Aromatic rings, a proline and several glycines lie among polar groups on this patch of Spore-associated protein A from Micromonospora. The chemical problem for an antibody Fv was to displace water from an uneven surface of loops and strands and offer enough in return. All structures and effects described here came from computation, and none was measured by experiment.

The target sequence was: MIERACRGALTVAVLTTAGLAVAAPARAAQADITVTSASAVTVYQLQVNGTVTCTGSTGAAHLSVSATQVLPFSFGTASMDVPCANGPVAWEILIFSGFGWQSFHQVIVNAQMTDDVQGADSTSGNWWA

The starting Fv was: VH: QVQLQESGPGLVKPSETLSLTCTVSGFLIPRDALHWVRQAPGKGLEWLGVIGYSVMTVYNTPFTSRLTISVDTSKNQFSLKLSSVTAADTAVYYCARPDYRPFGHWGQGTLVTVSS VL: EIVLTQSPDFQSVTPKEKVTITCRASQSVDSFLHWYQQKPDQSPKLLIKHASTLHSGIPSRFSGSGSGTDFTLTINSLEAEDAATYYCQQSLSAQQTFGQGTKLEIK

Predicted structure:
């Protein structure tokens, strides 16, 4: 006796449809970091500005920013926490270097972020300090 | 007045680790890098390395496998460790603080002799 | 590595004379070159910073000049207390280097 294939339940339960269909309407988390400017504001401090987006999180984005000048050599790193929001959040960080920052020379900036829902992003660029 | 003072043992046996401390006192310029420089008897100055505000270190290339520079900010103390020493490591060891790159402040130096 | 070569290695000098010491870099260091004086059994003392800027408290008879690869320290009227060893140092690269030194003695 050929049973009515589709008892869904059975096969089948056809779990099928039900199961897959519920690819929850959950919104995809977005993790994004940008750098918009970098400039030497004192001999030892580089101001870096940017934005961070961490949708789907109500906690904080953890930022880590590093900067390098090759010649004359300089290097610094700094970190901060920025509250997450539904959209870009502006941030500003001061990076200290004991070598000092040379104005009017290129600086390489690397920025990384993580959030509390496994979101992560990074960016890199050159700026005129 | 900024003051730098090196301290440590004056005699170290070959193959052991040379360990020095630089204590900083007085008014400190907010330039938090500290350099180590040494001078073998009758020889010139040799830069060993630097530690910066973010505890980032840069070492002179020949020393990268043997040298460790560290800081304890709560004590205003910097440390130098040089492992596997030989007689060639006999020198006066200086700590120095930069004044926007050049070394404006130097300790008085401490002689370390490597001998059996 | 940026090598700094000083000239001369040694000079015997008479008070009141003008003394010139040179430092040549193996590649350009722009103006990131500094001069130090070291007397026997003393720590080095900063004289000239950034090629030509006199450090605070240093007598005006000391001056520096140059850029790029060729630098000069000048003592315009030597005094007896200027007998010492002089070093140049570059701070352009992460690897700092010193010249080999120039010893000045009084005749």
């Amino acid at each position: 006796m050929i049973e009515r294939a589709c008892r869904g339940a059975l096969t089948v339960a056809v779990l099928t449809t039900a199961g897959l269909a519920v690819a929850a309407p959950a919104r995809a988390a977005q993790a994004d970091i940008t750098v918009t400017s970098a400039s030497a504001v004192t001999v030892y401090q580089l101001q870096v500005n940017g934005t961070v987006t961490c949708t789907g999180s109500t906690g904080a984005a953890h930022l880590s920013v590093s900067a390098t000048q090759v010649l004359p050599f300089s290097f610094g790193t700094a970190s901060m926490d920025v509250p997450c929001a539904n959209g870009p959040v502006a941030w500003e960080i001061l990076i200290f270097s004991g070598f000092g920052w040379q104005s009017f020379h290129q600086v390489i900036v690397n920025a990384q972020m993580t959030d509390d829902v496994q979101g992560a992003d990074s960016t890199s660029g050159n700026w005129w300090a | 007045q900024v003051q730098l003072q090196e301290s440590g043992p004056g005699l170290v046996k070959p193959s052991e680790t040379l360990s020095l401390t630089c204590t900083v006192s007085g008014f400190l310029i907010p330039r938090d890098a500290l350099h180590w420089v040494r001078q073998a008897p009758g020889k010139g100055l040799e830069w060993l390395g630097v530690i910066g505000y973010s505890v980032m270190t840069v070492y002179n290339t020949p020393f990268t496998s043997r040298l460790t520079i560290s800081v304890d900010t709560s004590k205003n103390q910097f440390s130098l460790k040089l492992s596997s020493v030989t007689a060639a490591d006999t020198a006066v060891y200086y700590c120095a603080r930069p004044d926007y790159r050049p070394f404006g402040h130097w300790g008085q130096g401490t002689l370390v002799t490597v001998s059996s | 590595e940026i090598v700094l070569t000083q000239s001369p290695d040694f000079q015997s000098v008479t008070p009141k004379e003008k003394v010139t010491i040179t430092c040549r870099a193996s590649q350009s260091v722009d103006s990131f070159l500094h001069w130090y004086q070291q007397k026997p059994d003393q720590s080095p003392k900063l004289l000239i910073k950034h090629a030509s800027t006199l450090h605070s408290g240093i007598p005006s008879r000391f001056s520096g000049s140059g850029s790029g690869t060729d630098f000069t320290l000048t003592i315009n009227s030597l005094e007896a207390e200027d007998a010492a060893t002089y070093y140049c140092q570059q701070s352009l690269s992460a690897q700092q280097t010193f010249g080999q030194g120039t010893k000045l003695e009084i005749k």

Numbering runs sequentially along each chain and follows no antibody scheme. Binder residues are marked heavy or light.

The first design carried light A94I, in CDR-L3, and this form of the binder was predicted to grip the target about as tightly as the start. Light Ala94 had rested against target Phe73, and isoleucine kept that contact while also reaching target Phe99. The extra reach brought no clear benefit, so the starting Fv remained the working design.

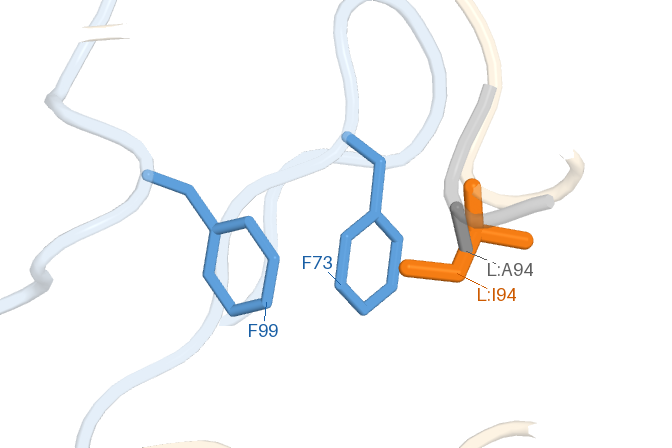
Light A94I is shown with the old side chain in gray, the new one in orange, and target Phe73 and Phe99 in blue. Throughout, dashed lines are the polar contacts of just the one model drawn; the discussion ignores those that don't recur across predictions.

The heavy R31M variant, in CDR-H1, was expected to bind about as well as the working design. Heavy Arg31 had only grazed target Phe96, and methionine made no consistent contact with the target. There was apparently little to lose in removing this peripheral charge, and the arginine stayed.

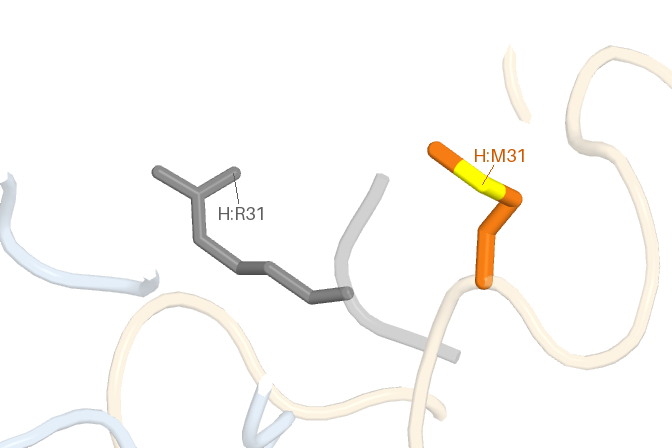
Heavy R31M is shown with the old binder laid onto the new pose and no target residue near enough to draw.

With light F32M, in CDR-L1, the modelled interaction lost strength against the working design. Light Phe32 had lain against target Pro72, whereas the methionine variant could not be placed reliably on the target. Proline rings sit well on flat aromatic faces, and a flexible thioether was probably a poor stand-in for that surface. The substitution was dropped.

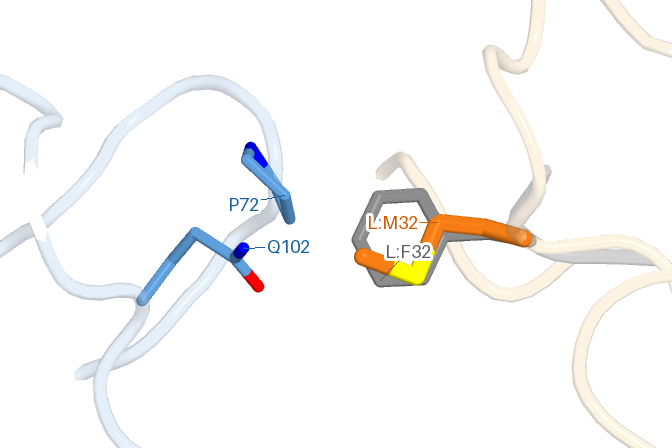
Light F32M is shown beside target Pro72 and Gln102.

Against the target, the heavy R31Y variant was predicted to perform on par with the working design. Tyrosine settled against target Phe96, which the arginine had merely brushed. Since neither this closer contact nor its absence with methionine changed the outcome, the position seemed to contribute little, and heavy Arg31 was retained.

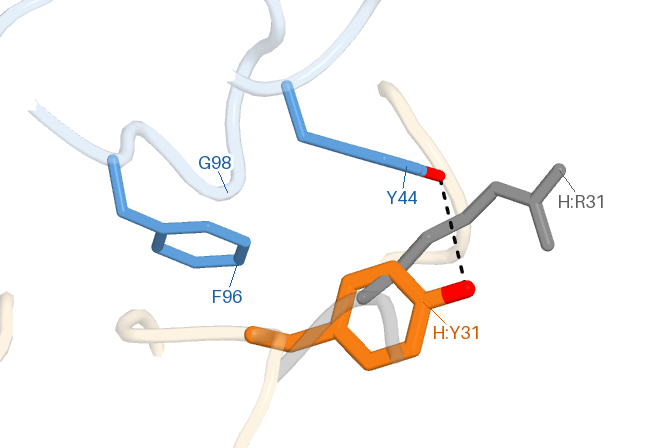
Heavy R31Y is shown with target Tyr44, Phe96 and Gly98.

Relative to the working design, light L92Y in CDR-L3 made the Fv a better predicted binder. Like the leucine before it, light Tyr92 leaned on target Leu71 and Pro72 and formed a backbone-to-backbone hydrogen bond with target Phe73. The partners were unchanged, so the contacts alone did not explain the gain, although a broad ring may have covered this nonpolar stretch of loop better than a branched chain. The substitution became part of the working design.

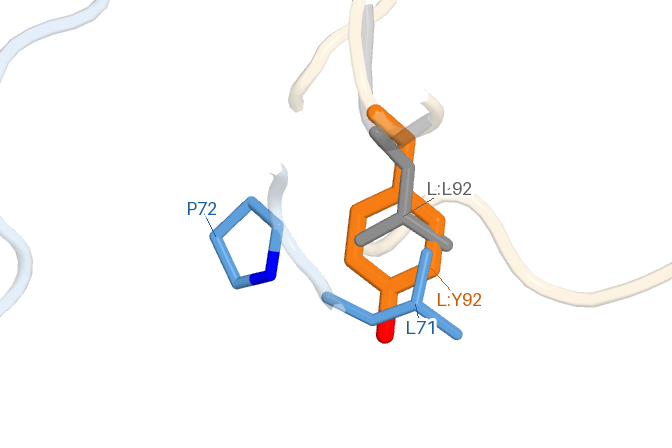
Light L92Y is shown beside target Leu71 and Pro72.

The heavy R101I form of the binder, altered in CDR-H3, was predicted to grip the target far less tightly than the working design. Heavy Arg101 had hydrogen-bonded to the backbone of target Phe73 and Phe99, and with isoleucine no dependable binding pose emerged. Arginine carries hydrogen-bond donors at the end of a long chain, which suits backbone carbonyls lying among bulky rings. Isoleucine has neither the reach nor the donors, which likely accounted for the loss, and the arginine was kept.

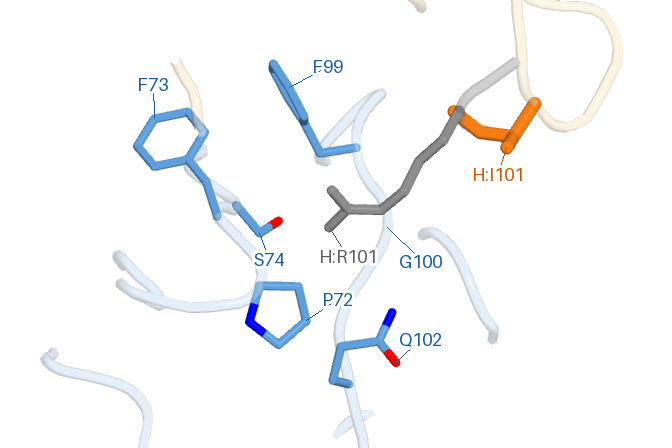
Heavy R101I is laid onto the earlier design's pose, among target Pro72, Phe73, Ser74, Phe99, Gly100 and Gln102.

The heavy M56R variant, in CDR-H2, was expected to bind much less tightly than the working design. Heavy Met56 had nestled against target Phe75 and Phe99, while the placement of the arginine variant was uncertain. A plausible reason was the cost of stripping water from a charged group to fit it among phenylalanines. The substitution was not carried forward.

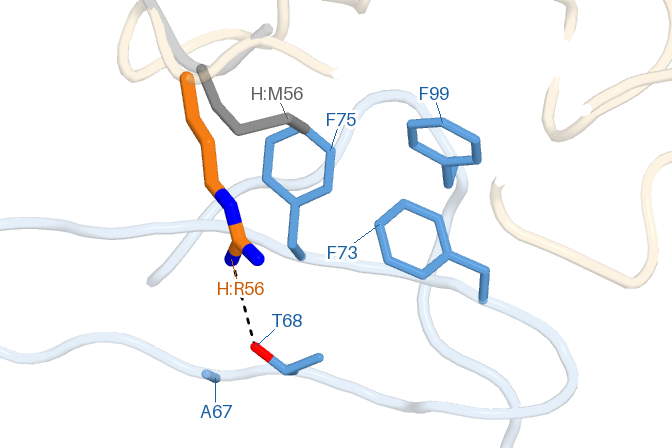
Heavy M56R is shown with target Ala67, Thr68, Phe73, Phe75 and Phe99.

With heavy M56T, the computed interaction roughly kept the strength of the working design. The shorter threonine still touched target Phe75 but gave up methionine's contact with target Phe99. A small, somewhat polar residue was thus tolerated, which suggested that arginine's trouble lay in its charge or length. Methionine stayed in place.

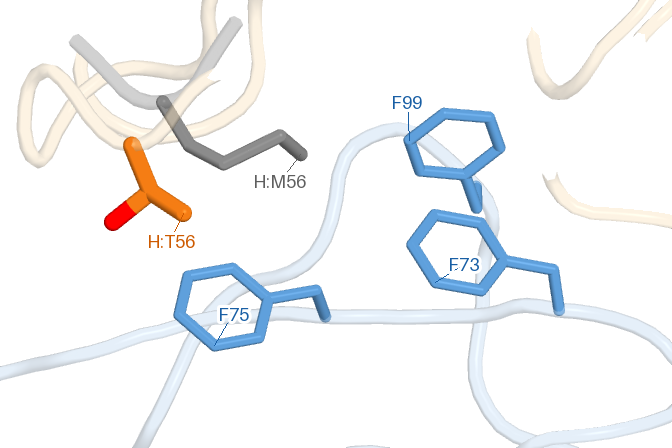
Heavy M56T is shown beside target Phe73, Phe75 and Phe99.

Against the target, the heavy M56L variant performed about level with the working design in the predictions. Leucine also held target Phe75 without reaching target Phe99. The binder shifted on the target, and heavy Tyr53 came away from target Phe96, at no evident net cost. Uncharged side chains of several shapes appeared acceptable here, and the working design was unchanged.

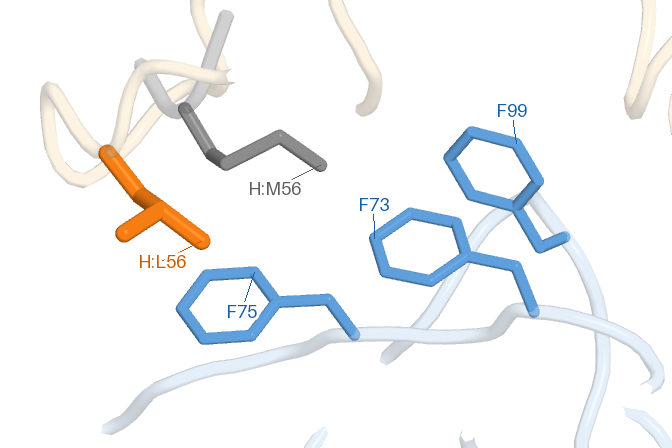
Heavy M56L is shown with target Phe73, Phe75 and Phe99.

Relative to the working design, heavy Y53L in CDR-H2 gave a roughly equivalent predicted binder. Leucine met target Phe96 as heavy Tyr53 had, so in this pose the contact did not seem to require an aromatic partner. The tyrosine was retained.

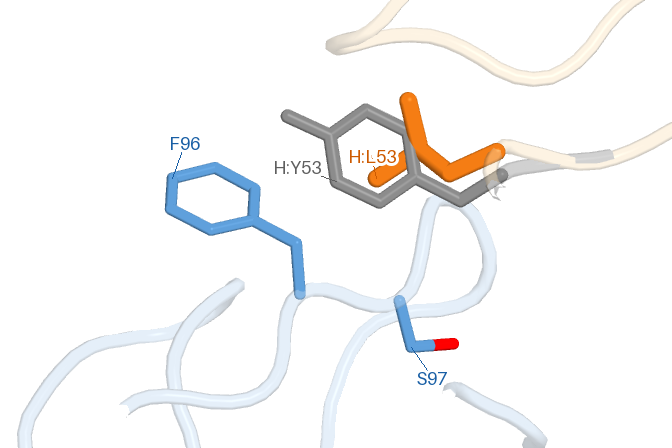
Heavy Y53L is shown beside target Phe96 and Ser97.

The light F32Y form was modelled as gripping the target about as tightly as the working design. The ring stayed on target Pro72, and the packing contact that phenylalanine had made with target Gln102 became a hydrogen bond. Such a bond may gain little when it replaces bonds to water. Taken with the methionine design, this pointed to the aromatic ring as the useful feature, and light Phe32 stayed.

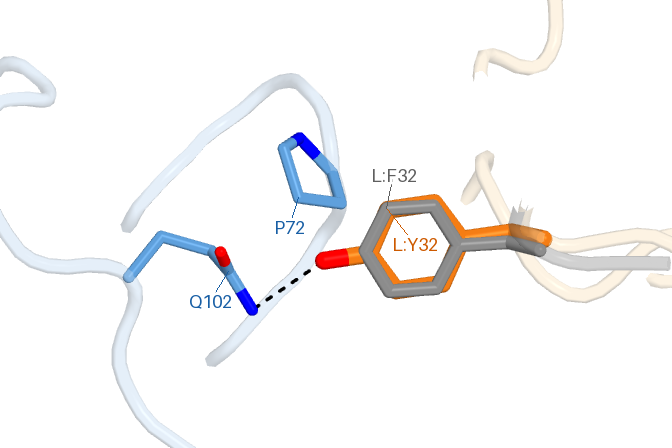
Light F32Y is shown with target Pro72 and Gln102.

The heavy Y100F variant, in CDR-H3, was expected to bind about as well as the working design. Heavy Tyr100 had touched target Val43, Tyr44, Phe99 and Gly100, with a backbone hydrogen bond to target Tyr44 and a further hydrogen bond to target Gln102. Phenylalanine kept only the packing against target Tyr44 and Gly100. The lost contacts apparently added little on balance, and the substitution was not adopted.

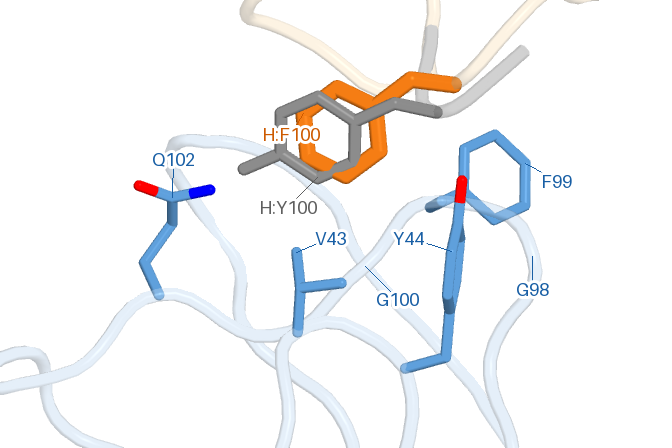
Heavy Y100F is shown among target Val43, Tyr44, Gly98, Phe99, Gly100 and Gln102.

With heavy R101V, the predicted interaction lost a great deal of strength against the working design. Valine had no side-chain donor to replace the arginine's hydrogen bonds to the backbone of target Phe73 and Phe99, and the complex could not be modelled with confidence. The agreement with isoleucine suggested that a short, branched hydrocarbon could not do this job despite the nonpolar neighbours. Heavy Arg101 remained.

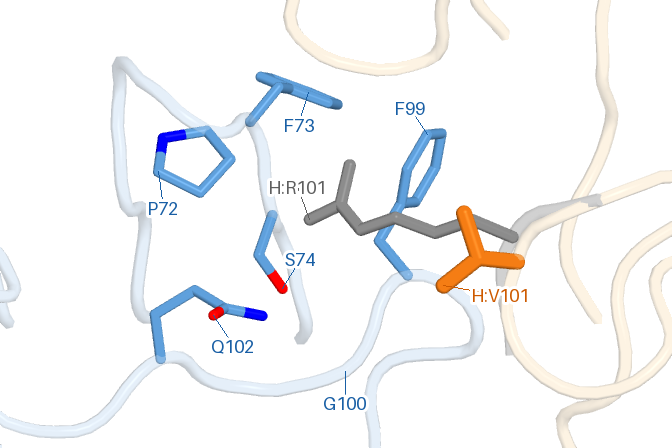
Heavy R101V is laid onto the earlier design's pose, with target Pro72, Phe73, Ser74, Phe99, Gly100 and Gln102.

Against the target, the heavy Y53F variant was computed to perform on par with the working design. Phenylalanine preserved the tyrosine's contact with target Phe96. As with leucine, nonpolar bulk seemed sufficient and the hydroxyl dispensable, and the working design kept heavy Tyr53.

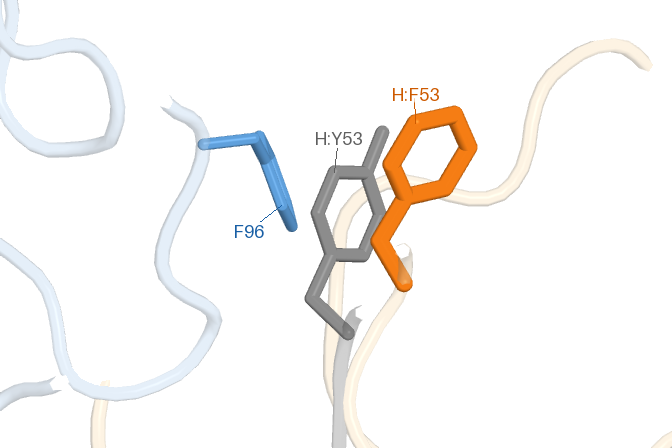
Heavy Y53F is shown beside target Phe96.

Relative to the working design, heavy Y100W made the Fv a comparable predicted binder. Tryptophan lay against target Val43 and Tyr44, without the tyrosine's hydrogen bonds or its contacts with target Phe99 and Gly100. Every aromatic residue tried here touched target Tyr44, which may have been the contact that mattered. Heavy Tyr100 was left in place.

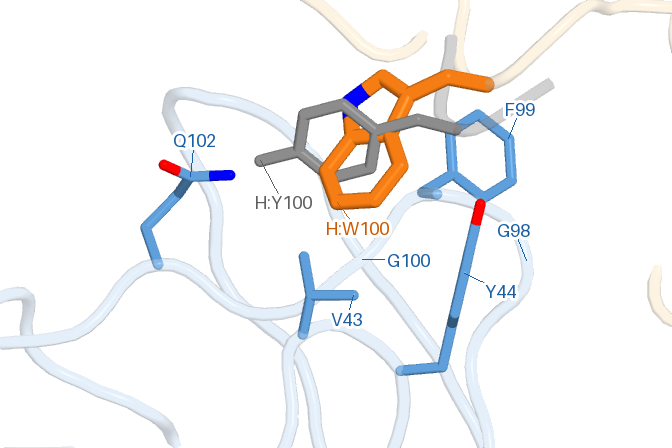
Heavy Y100W is shown among target Val43, Tyr44, Gly98, Phe99, Gly100 and Gln102.

The heavy P98N form of the binder, altered in CDR-H3, was predicted to grip the target more tightly than the working design. Heavy Pro98 had made no lasting contact, whereas asparagine rested against target Phe99. The pose also moved: heavy Tyr100 picked up target Gly98 but lost target Val43 and its hydrogen bond to target Gln102, and heavy Tyr53 left target Phe96. Removing proline's constraint on the backbone may have let the loop settle better, though that could not be separated from the new contact. The substitution joined light L92Y in the working design.

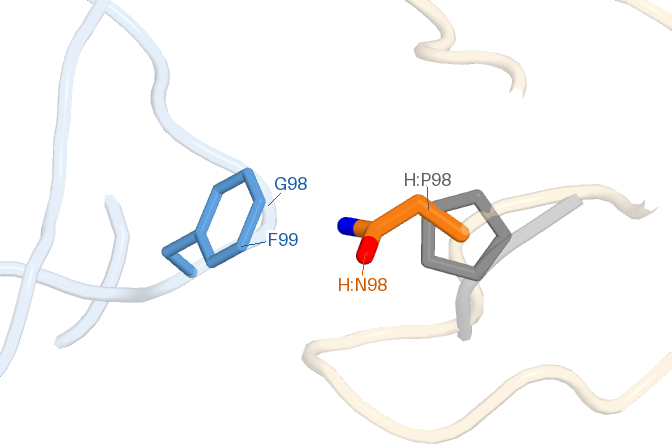
Heavy P98N is shown with target Gly98 and Phe99, the old binder laid onto the new pose.

The heavy G52I variant, in CDR-H2, was expected to bind far more tightly than the working design. Heavy Gly52 had scarcely reached target Phe75, while isoleucine pressed against target Phe73, Phe75 and Phe99 together. It probably filled a space that glycine had left open, shielding the rings from water. As the binder shifted, heavy Ala33 met target Phe99 and heavy Tyr53 met target Phe75 and Gly76, while heavy Val58 lost touch with target Phe73. The substitution was carried forward.

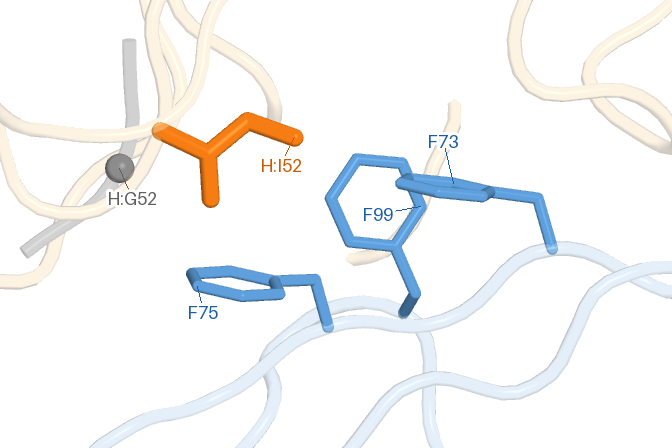
Heavy G52I is shown beside target Phe73, Phe75 and Phe99.

The best design overall combined light L92Y, heavy P98N and heavy G52I. It was predicted to bind far better than the start, and its interface was modelled with confidence.

Its sequence was: VH: QVQLQESGPGLVKPSETLSLTCTVSGFLIPRDALHWVRQAPGKGLEWLGVIIYSVMTVYNTPFTSRLTISVDTSKNQFSLKLSSVTAADTAVYYCARNDYRPFGHWGQGTLVTVSS VL: EIVLTQSPDFQSVTPKEKVTITCRASQSVDSFLHWYQQKPDQSPKLLIKHASTLHSGIPSRFSGSGSGTDFTLTINSLEAEDAATYYCQQSYSAQQTFGQGTKLEIK

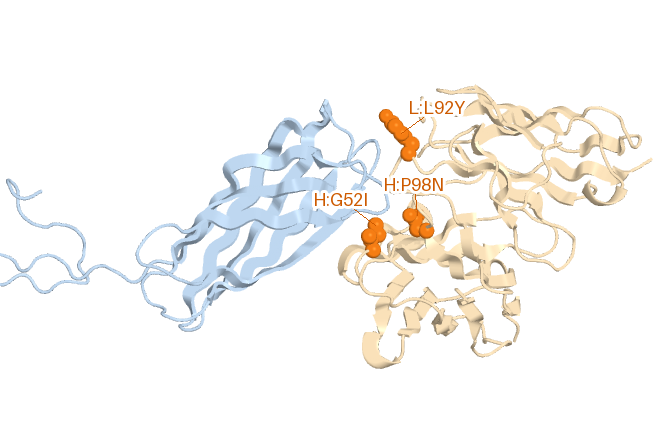
The whole final complex is shown with the target in pale blue, the binder in pale orange and the side chains that differ from the start as orange spheres.

The predictions favored a binder that covered target Phe73, Phe75 and Phe99 with uncharged, mostly nonpolar side chains. Heavy position 52 did much better with isoleucine than with glycine, and heavy position 98 did better with an asparagine against target Phe99 than with proline. Along target Leu71 and Pro72, aromatic rings were favored: tyrosine at light position 92, and phenylalanine or tyrosine at light position 32. Amid this packing, heavy position 101 appeared to need the reach and donors of arginine to bond with the backbone of target Phe73 and Phe99.

Other positions were more forgiving in the designs where they were varied. Heavy position 56 accepted methionine, leucine or threonine, heavy position 53 accepted tyrosine, phenylalanine or leucine, and heavy position 100 accepted each aromatic ring tried, while added contacts at heavy position 31 and light position 94 brought no clear gain. The changes to avoid, by these predictions, were arginine at heavy position 56, methionine in place of the ring at light position 32, and a branched hydrocarbon in place of heavy Arg101.